Substitutions in a minibinder against a PqqD family protein

The target was a PqqD family protein from a Clostridiales bacterium.

Target sequence: MKIKKGFVLRKVGGENIVVPVGEMSKSFHGMIKLNETGGFLWNFFLKEQSEEEAVAALLGEYEVSREEAERDVERFAEILRSNAFAE

Starting binder sequence: PSESYRRRGEEEEEEGEGGRPKILVFRFRDEKGNVVLEIIKFNVDITEEELREILKFLAKYNPDFRRLMKRYRIRFKREDGRLVVEFIPKQ

Folding the sequences together gives this model.
């Protein structure tokens, strides 16, 4: 999975905020707020990565169980696909 | 007043004007009830009834959204004039 081009992630007031730019701003008029792990996964999927690789990345960065990391990655990927934010 | 009040008699000729610009929020929660992600859409002129029909259509014809709806129940609410759709994991 790889996030489409045309987004910028910024941390504002402790929150992760994603906004569309360029061509993406023509098809998506809004913004995305992400929690801490969502911001990490967003950055991770800026290049082509598997969900299994994302789970491994979470386990290496955070004190989290494999089961929780798997749920977080599955949820994140599902939301991105259903909203057409990923290629 | 906390909300702009439109004067009666000002009709509506313009889209965007016949109604205030609307904000639609898709809010996703985890199993503990914490908000994990919000998608905030600007300039969405839609009623709750129209949105319910659109989401029903998406669940029927869009495979990705249909999979999402197998795992989530939805709840509609209003917050400060915004229309919010909460996606809450099924048990």
């Amino acid at each position: 999975m790889k996030i489409k081009k045309g987004f910028v992630l910024r941390k504002v007031g402790g929150e992760n905020i994603v906004v569309p730019v360029g061509e993406m701003s023509k098809s998506f008029h809004g913004m995305i707020k992400l929690n801490e792990t969502g911001g990490f996964l967003w950055n991770f999927f800026l290049k082509e990565q598997s969900e299994e690789e994302a789970v491994a990345a979470l386990l290496g960065e955070y004190e989290v169980s494999r089961e929780e990391a798997e749920r977080d990655v599955e949820r994140f990927a599902e939301i991105l696909r259903s909203n057409a934010f990923a290629e | 007043p906390s909300e702009s009040y439109r004067r009666r008699g000002e009709e509506e000729e313009e889209e965007g004007e016949g109604g205030r610009p609307k904000i639609l929020v898709f809010r996703f929660r985890d199993e503990k009830g914490n908000v994990v992600l919000e998608i905030i859409k600007f300039n969405v002129d839609i009623t709750e009834e129209e949105l319910r029909e659109i989401l029903k259509f998406l669940a029927k014809y869009n495979p990705d959204f249909r999979r999402l709806m197998k795992r989530y129940r939805i709840r509609f609410k209003r917050e400060d004039g915004r229309l919010v759709v909460e996606f809450i994991p099924k048990q």

All structures and binding outcomes described here came from computation, and none was measured.

In trial 1, L37M was predicted to be tolerated, scoring about level with the starting design. The binder's Leu37, on its second strand, had packed against the target's Ile32, Leu34 and Ile79. Methionine, also hydrophobic but more flexible, kept these contacts and reached Phe76. Elsewhere, binder Lys32 gained a salt bridge to target Glu68, while binder Val36 lost touch with target Arg75. The starting design remained the best design so far.

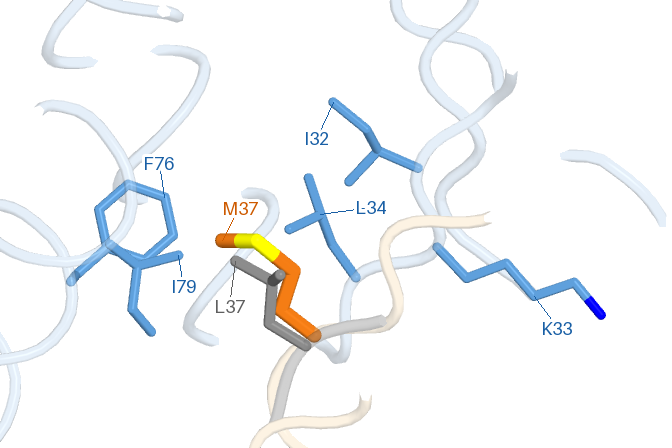
L37M beside target Ile32, Lys33, Leu34, Phe76 and Ile79, with the old side chain gray, the new one orange and target residues blue. The close-ups each come from a single predicted structure, whose polar contacts are dashed; some don't hold up in repeat predictions, and the text doesn't count them.

Trial 2, F26R, scored far below the starting design. Phe26, on the binder's first strand, had only grazed the target's Asn83, yet with arginine the complex could not be modelled with confidence. So slight a contact hardly explained the result; the ring may have supported the binder's own fold.

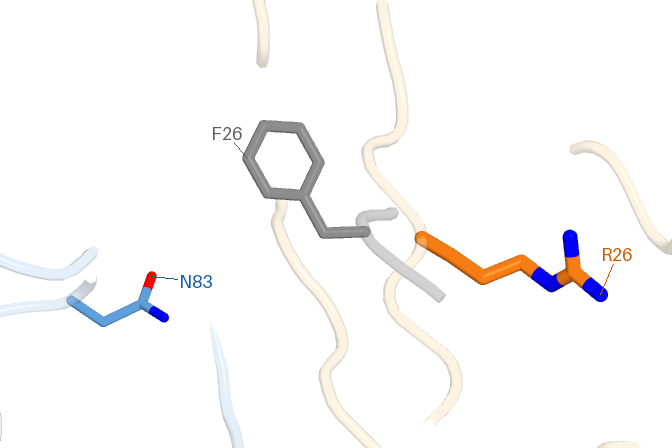
F26R with target Asn83.

In trial 3, E31L was predicted to be severely damaging. The binder's loop residue Glu31 had formed a salt bridge with the target's Arg75, which uncharged leucine could not do. Leu31 found no lasting contact and the binder docked differently, suggesting that the charge pair had helped to position it.

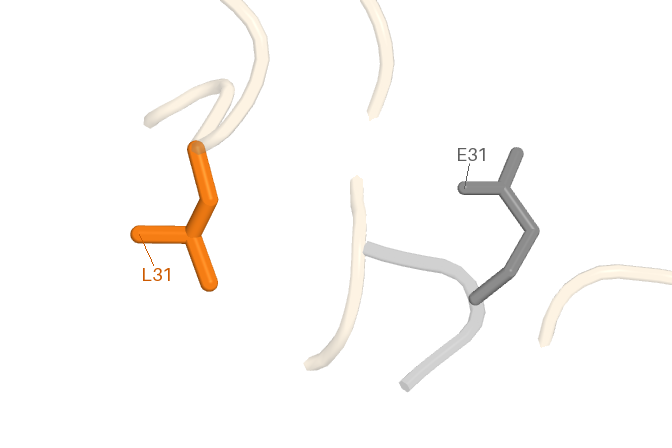
E31L, with the old binder laid onto the new pose and no target residue close enough to draw.

R29G+E38A, in trial 4, scored well below the starting design. On the binder's strands, Arg29 had brushed target Arg75, and Glu38 had hydrogen-bonded to target Lys33, backbone to backbone. The binder shifted, and neither new residue held a contact. Glycine and alanine both favor strands less, but the effects of the two substitutions could not be separated.

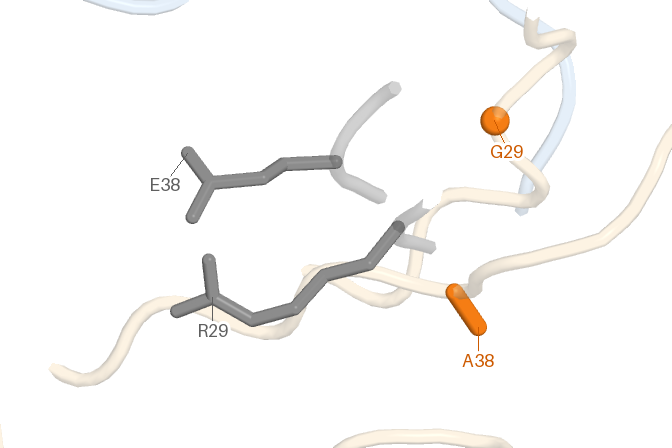
R29G+E38A, with the old binder laid onto the new pose and no target residue near enough to show.

Trial 5 introduced L37Q, which was predicted to be highly damaging. The binder's Leu37 had rested against target Ile32, Leu34 and Ile79, whereas glutamine gave no reliable docking. Since the similarly sized methionine had been tolerated, the likely problem was a polar amide in a hydrophobic patch.

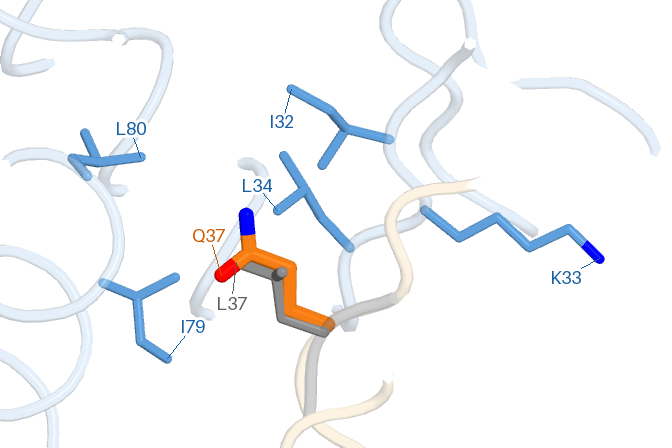
L37Q laid onto the earlier design's pose, with target Ile32, Lys33, Leu34, Ile79 and Leu80.

With F42Y, trial 6 scored far below the starting design. Phe42, on the binder's second strand, had made a backbone hydrogen bond to target His29 and packed against Gly30 and Met31. In a different pose, Tyr42 hydrogen-bonded to target Asp72 and lay against Arg75 and Ile79. The added hydroxyl may have suited the original nonpolar contact poorly.

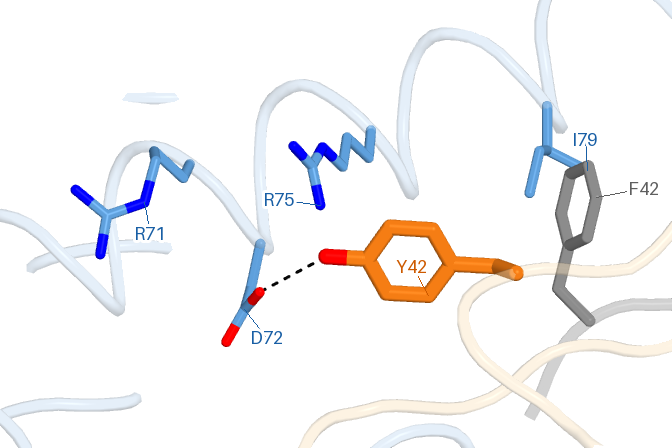
F42Y, with the old binder laid onto the new pose, near target Arg71, Asp72, Arg75 and Ile79.

V36L was predicted to be damaging in trial 7, though less severely. The binder's second strand kept its backbone hydrogen bond from this position to target Asn35, but leucine lost valine's packing against Arg75. That contact had also vanished in trial 1 without penalty, so its loss was an incomplete explanation.

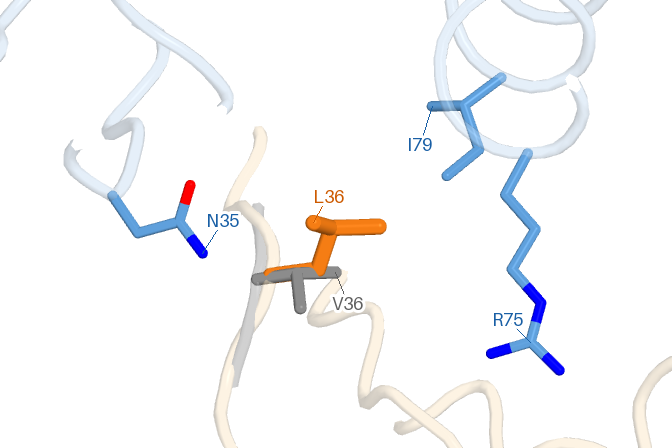
V36L with target Asn35, Arg75 and Ile79.

In trial 8, E31W+V36H scored far below the starting design. The binder moved, losing both Glu31's salt bridge to target Arg75 and Val36's contacts with Asn35 and Arg75. Neither ring found a stable partner. Removing the negative charge might have been enough, as in trial 3, so the part played by histidine was unclear.

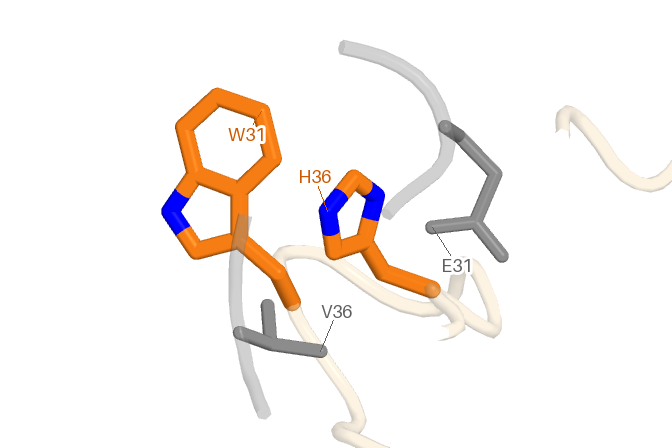
E31W+V36H, with the old binder laid onto the new pose and no target residue within drawing range.

Trial 9, F42H, was predicted to be very damaging. Where the binder's Phe42 had met target His29, Gly30 and Met31, histidine made no persistent contact, and the pose changed. Together with tyrosine, this suggested that the position needed a nonpolar side chain more than it needed a ring.

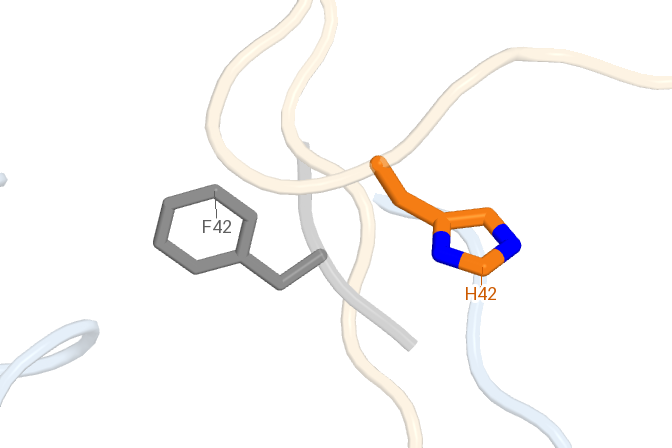
F42H, with the old binder laid onto the new pose and no target residue close enough to draw.

E38D, in trial 10, scored plainly below the starting design. The binder docked differently, and the backbone hydrogen bond between its residue 38 and target Lys33 disappeared. Aspartate kept the charge of glutamate, but it is shorter and generally less suited to strands, which may have disturbed the pairing.

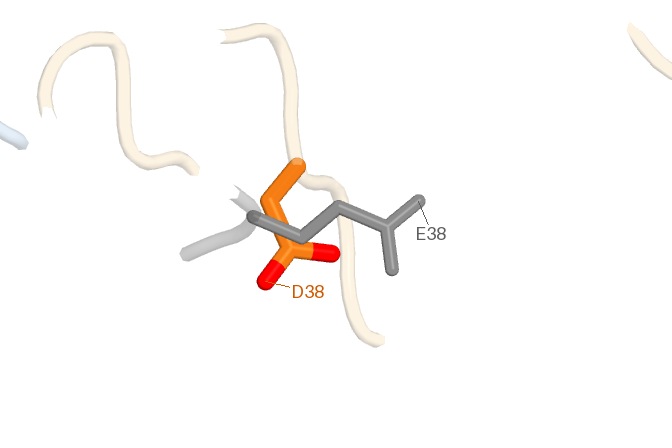
E38D, with the old binder laid onto the new pose and no target residue near enough to show.

For trial 11, F28L+R71M, the prediction was severe damage. The binder's first-strand Phe28 had packed against target Ile79, and Arg71, on its second helix, had formed salt bridges with target Glu74 and Glu78. In the altered pose, Leu28 lay against target His29 and hydrogen-bonded to its backbone, while uncharged Met71 had no steady partner. Either substitution could have been responsible.

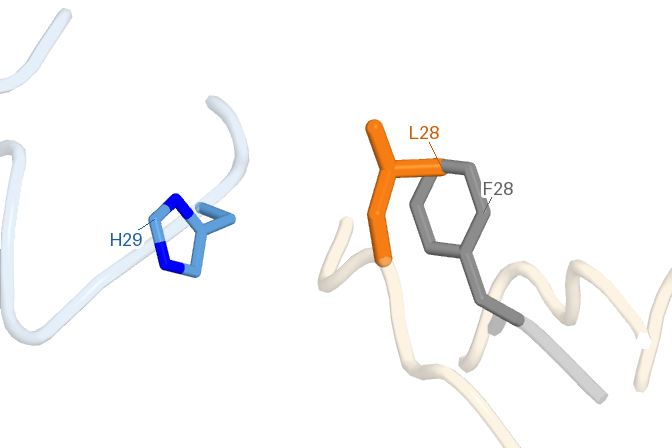
F28L from trial 11, with the old binder laid onto the new pose, beside target His29.

In trial 12, F28H scored far below the starting design, and no dependable pose emerged. Histidine, smaller and more polar than the binder's Phe28, was probably a poor partner for the hydrocarbon side chain of target Ile79.

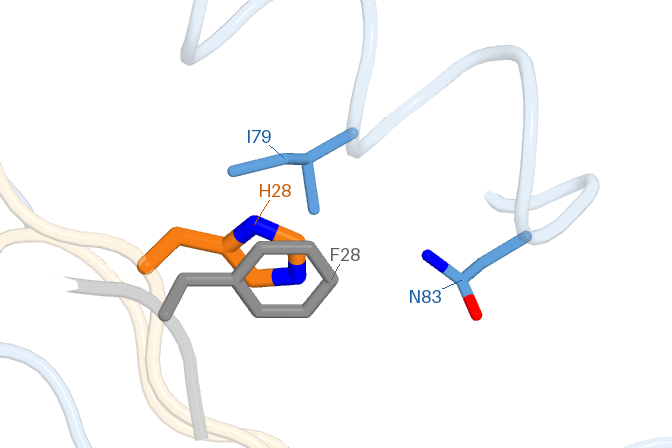
F28H with target Ile79 and Asn83.

Trial 13 combined F28W+E31Y and was predicted to be strongly damaging. The binder was repositioned, with Trp28 meeting target His29 and Gly30 instead of Ile79, and Tyr31 offering nothing in place of the salt bridge to Arg75. Tryptophan may have been too bulky, but the loss of Glu31 confounded that reading.

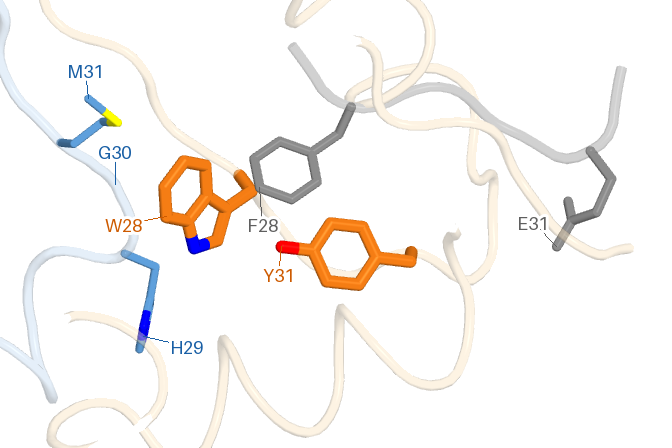
F28W+E31Y, with the old binder laid onto the new pose, near target His29, Gly30 and Met31.

In trial 14, L58E was predicted to be advantageous. Position 58 lay on the binder's first helix, and neither leucine nor glutamate made steady contact with the target, so the contacts did not explain the gain. An indirect effect on the binder's structure or charge was possible. This variant was carried forward as the best design so far.

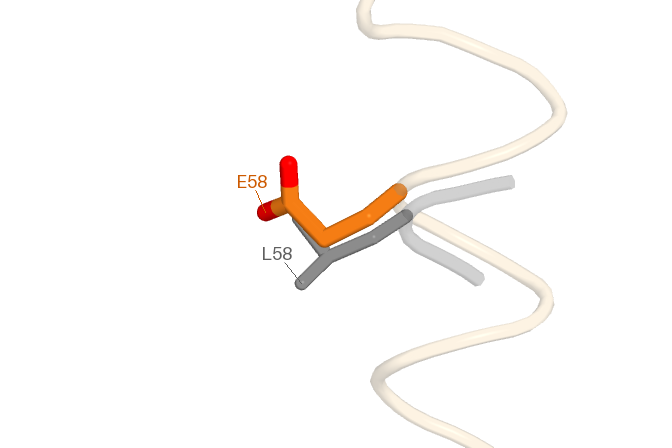
L58E, with no target residue close enough to draw.

V36N+F42L, in trial 15, was predicted to be tolerated, scoring about the same as the L58E design. The binder's Asn36 kept the backbone bond to target Asn35 and traded valine's packing on Asn35 and Arg75 for a further hydrogen bond to Asn35. Binder Leu42 retained the backbone bond to target His29 and packed on His29 and Gly30, though no longer on Met31, consistent with a nonpolar side chain sufficing there. The pair was not kept.

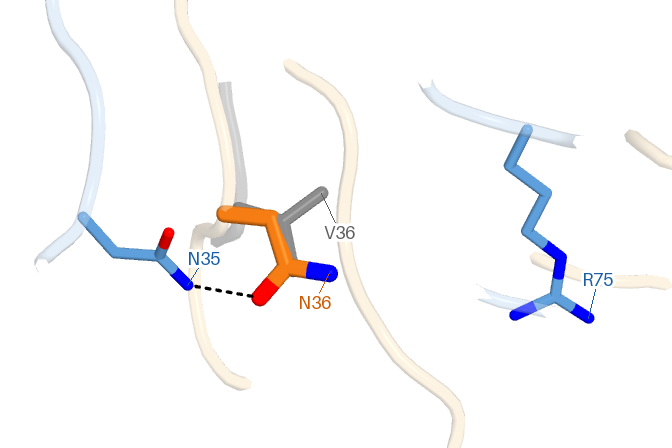
V36N from trial 15, with target Asn35 and Arg75.

In trial 16, F28Y+L37M scored above the best design so far. The binder's Tyr28 preserved the packing against target Ile79 and added a hydrogen bond to Asn83, plausibly through its hydroxyl. Binder Met37 extended leucine's contacts with target Ile32, Leu34 and Ile79 to Phe76 and Leu80. The gain came despite the binder's Arg71 approaching the like-charged target Arg71. L37M had been neutral in the starting design, but F28Y was never tried alone, so the credit belonged to the pair, and both were kept.

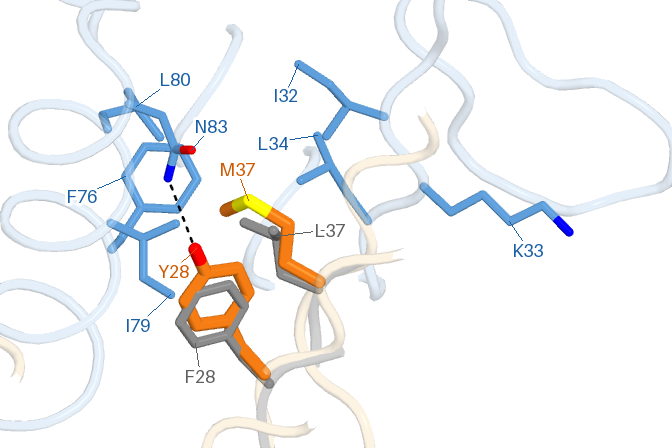
F28Y+L37M with target Ile32, Lys33, Leu34, Phe76, Ile79, Leu80 and Asn83.

The best design overall carried F28Y+L37M+L58E. It scored far above the starting design, and its interface was predicted with confidence.

Final binder sequence: PSESYRRRGEEEEEEGEGGRPKILVFRYRDEKGNVVMEIIKFNVDITEEELREILKFEAKYNPDFRRLMKRYRIRFKREDGRLVVEFIPKQ

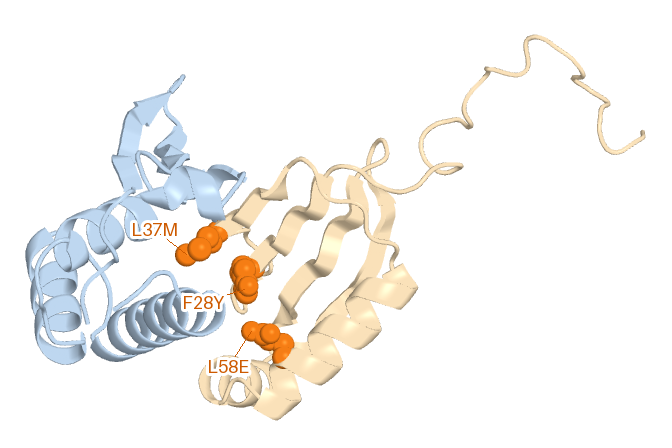
The final complex, with the target pale blue, the binder pale orange and side chains that differ from the start as orange spheres.

The predictions favored a binder whose strand paired with the target's, through backbone hydrogen bonds from binder positions 36, 38, 40 and 42 to target Asn35, Lys33, Met31 and His29. Along that strand they favored valine over leucine at 36, glutamate over aspartate at 38, and a nonpolar residue at 42. Asn36 and Leu42 were tolerated together.

Beside the strand, the target's hydrophobic patch around Ile32, Leu34 and Ile79 was best served by methionine or leucine at binder position 37, with phenylalanine or tyrosine at 28. The favored design also kept binder Glu31 opposite target Arg75 and binder Arg71 opposite target Glu74 and Glu78, although the latter was never tested alone, and it carried Glu58 away from the interface. The predictions argued against glutamine at binder position 37, histidine at 28, tyrosine or histidine at 42, arginine at 26, and loss of the negative charge at 31.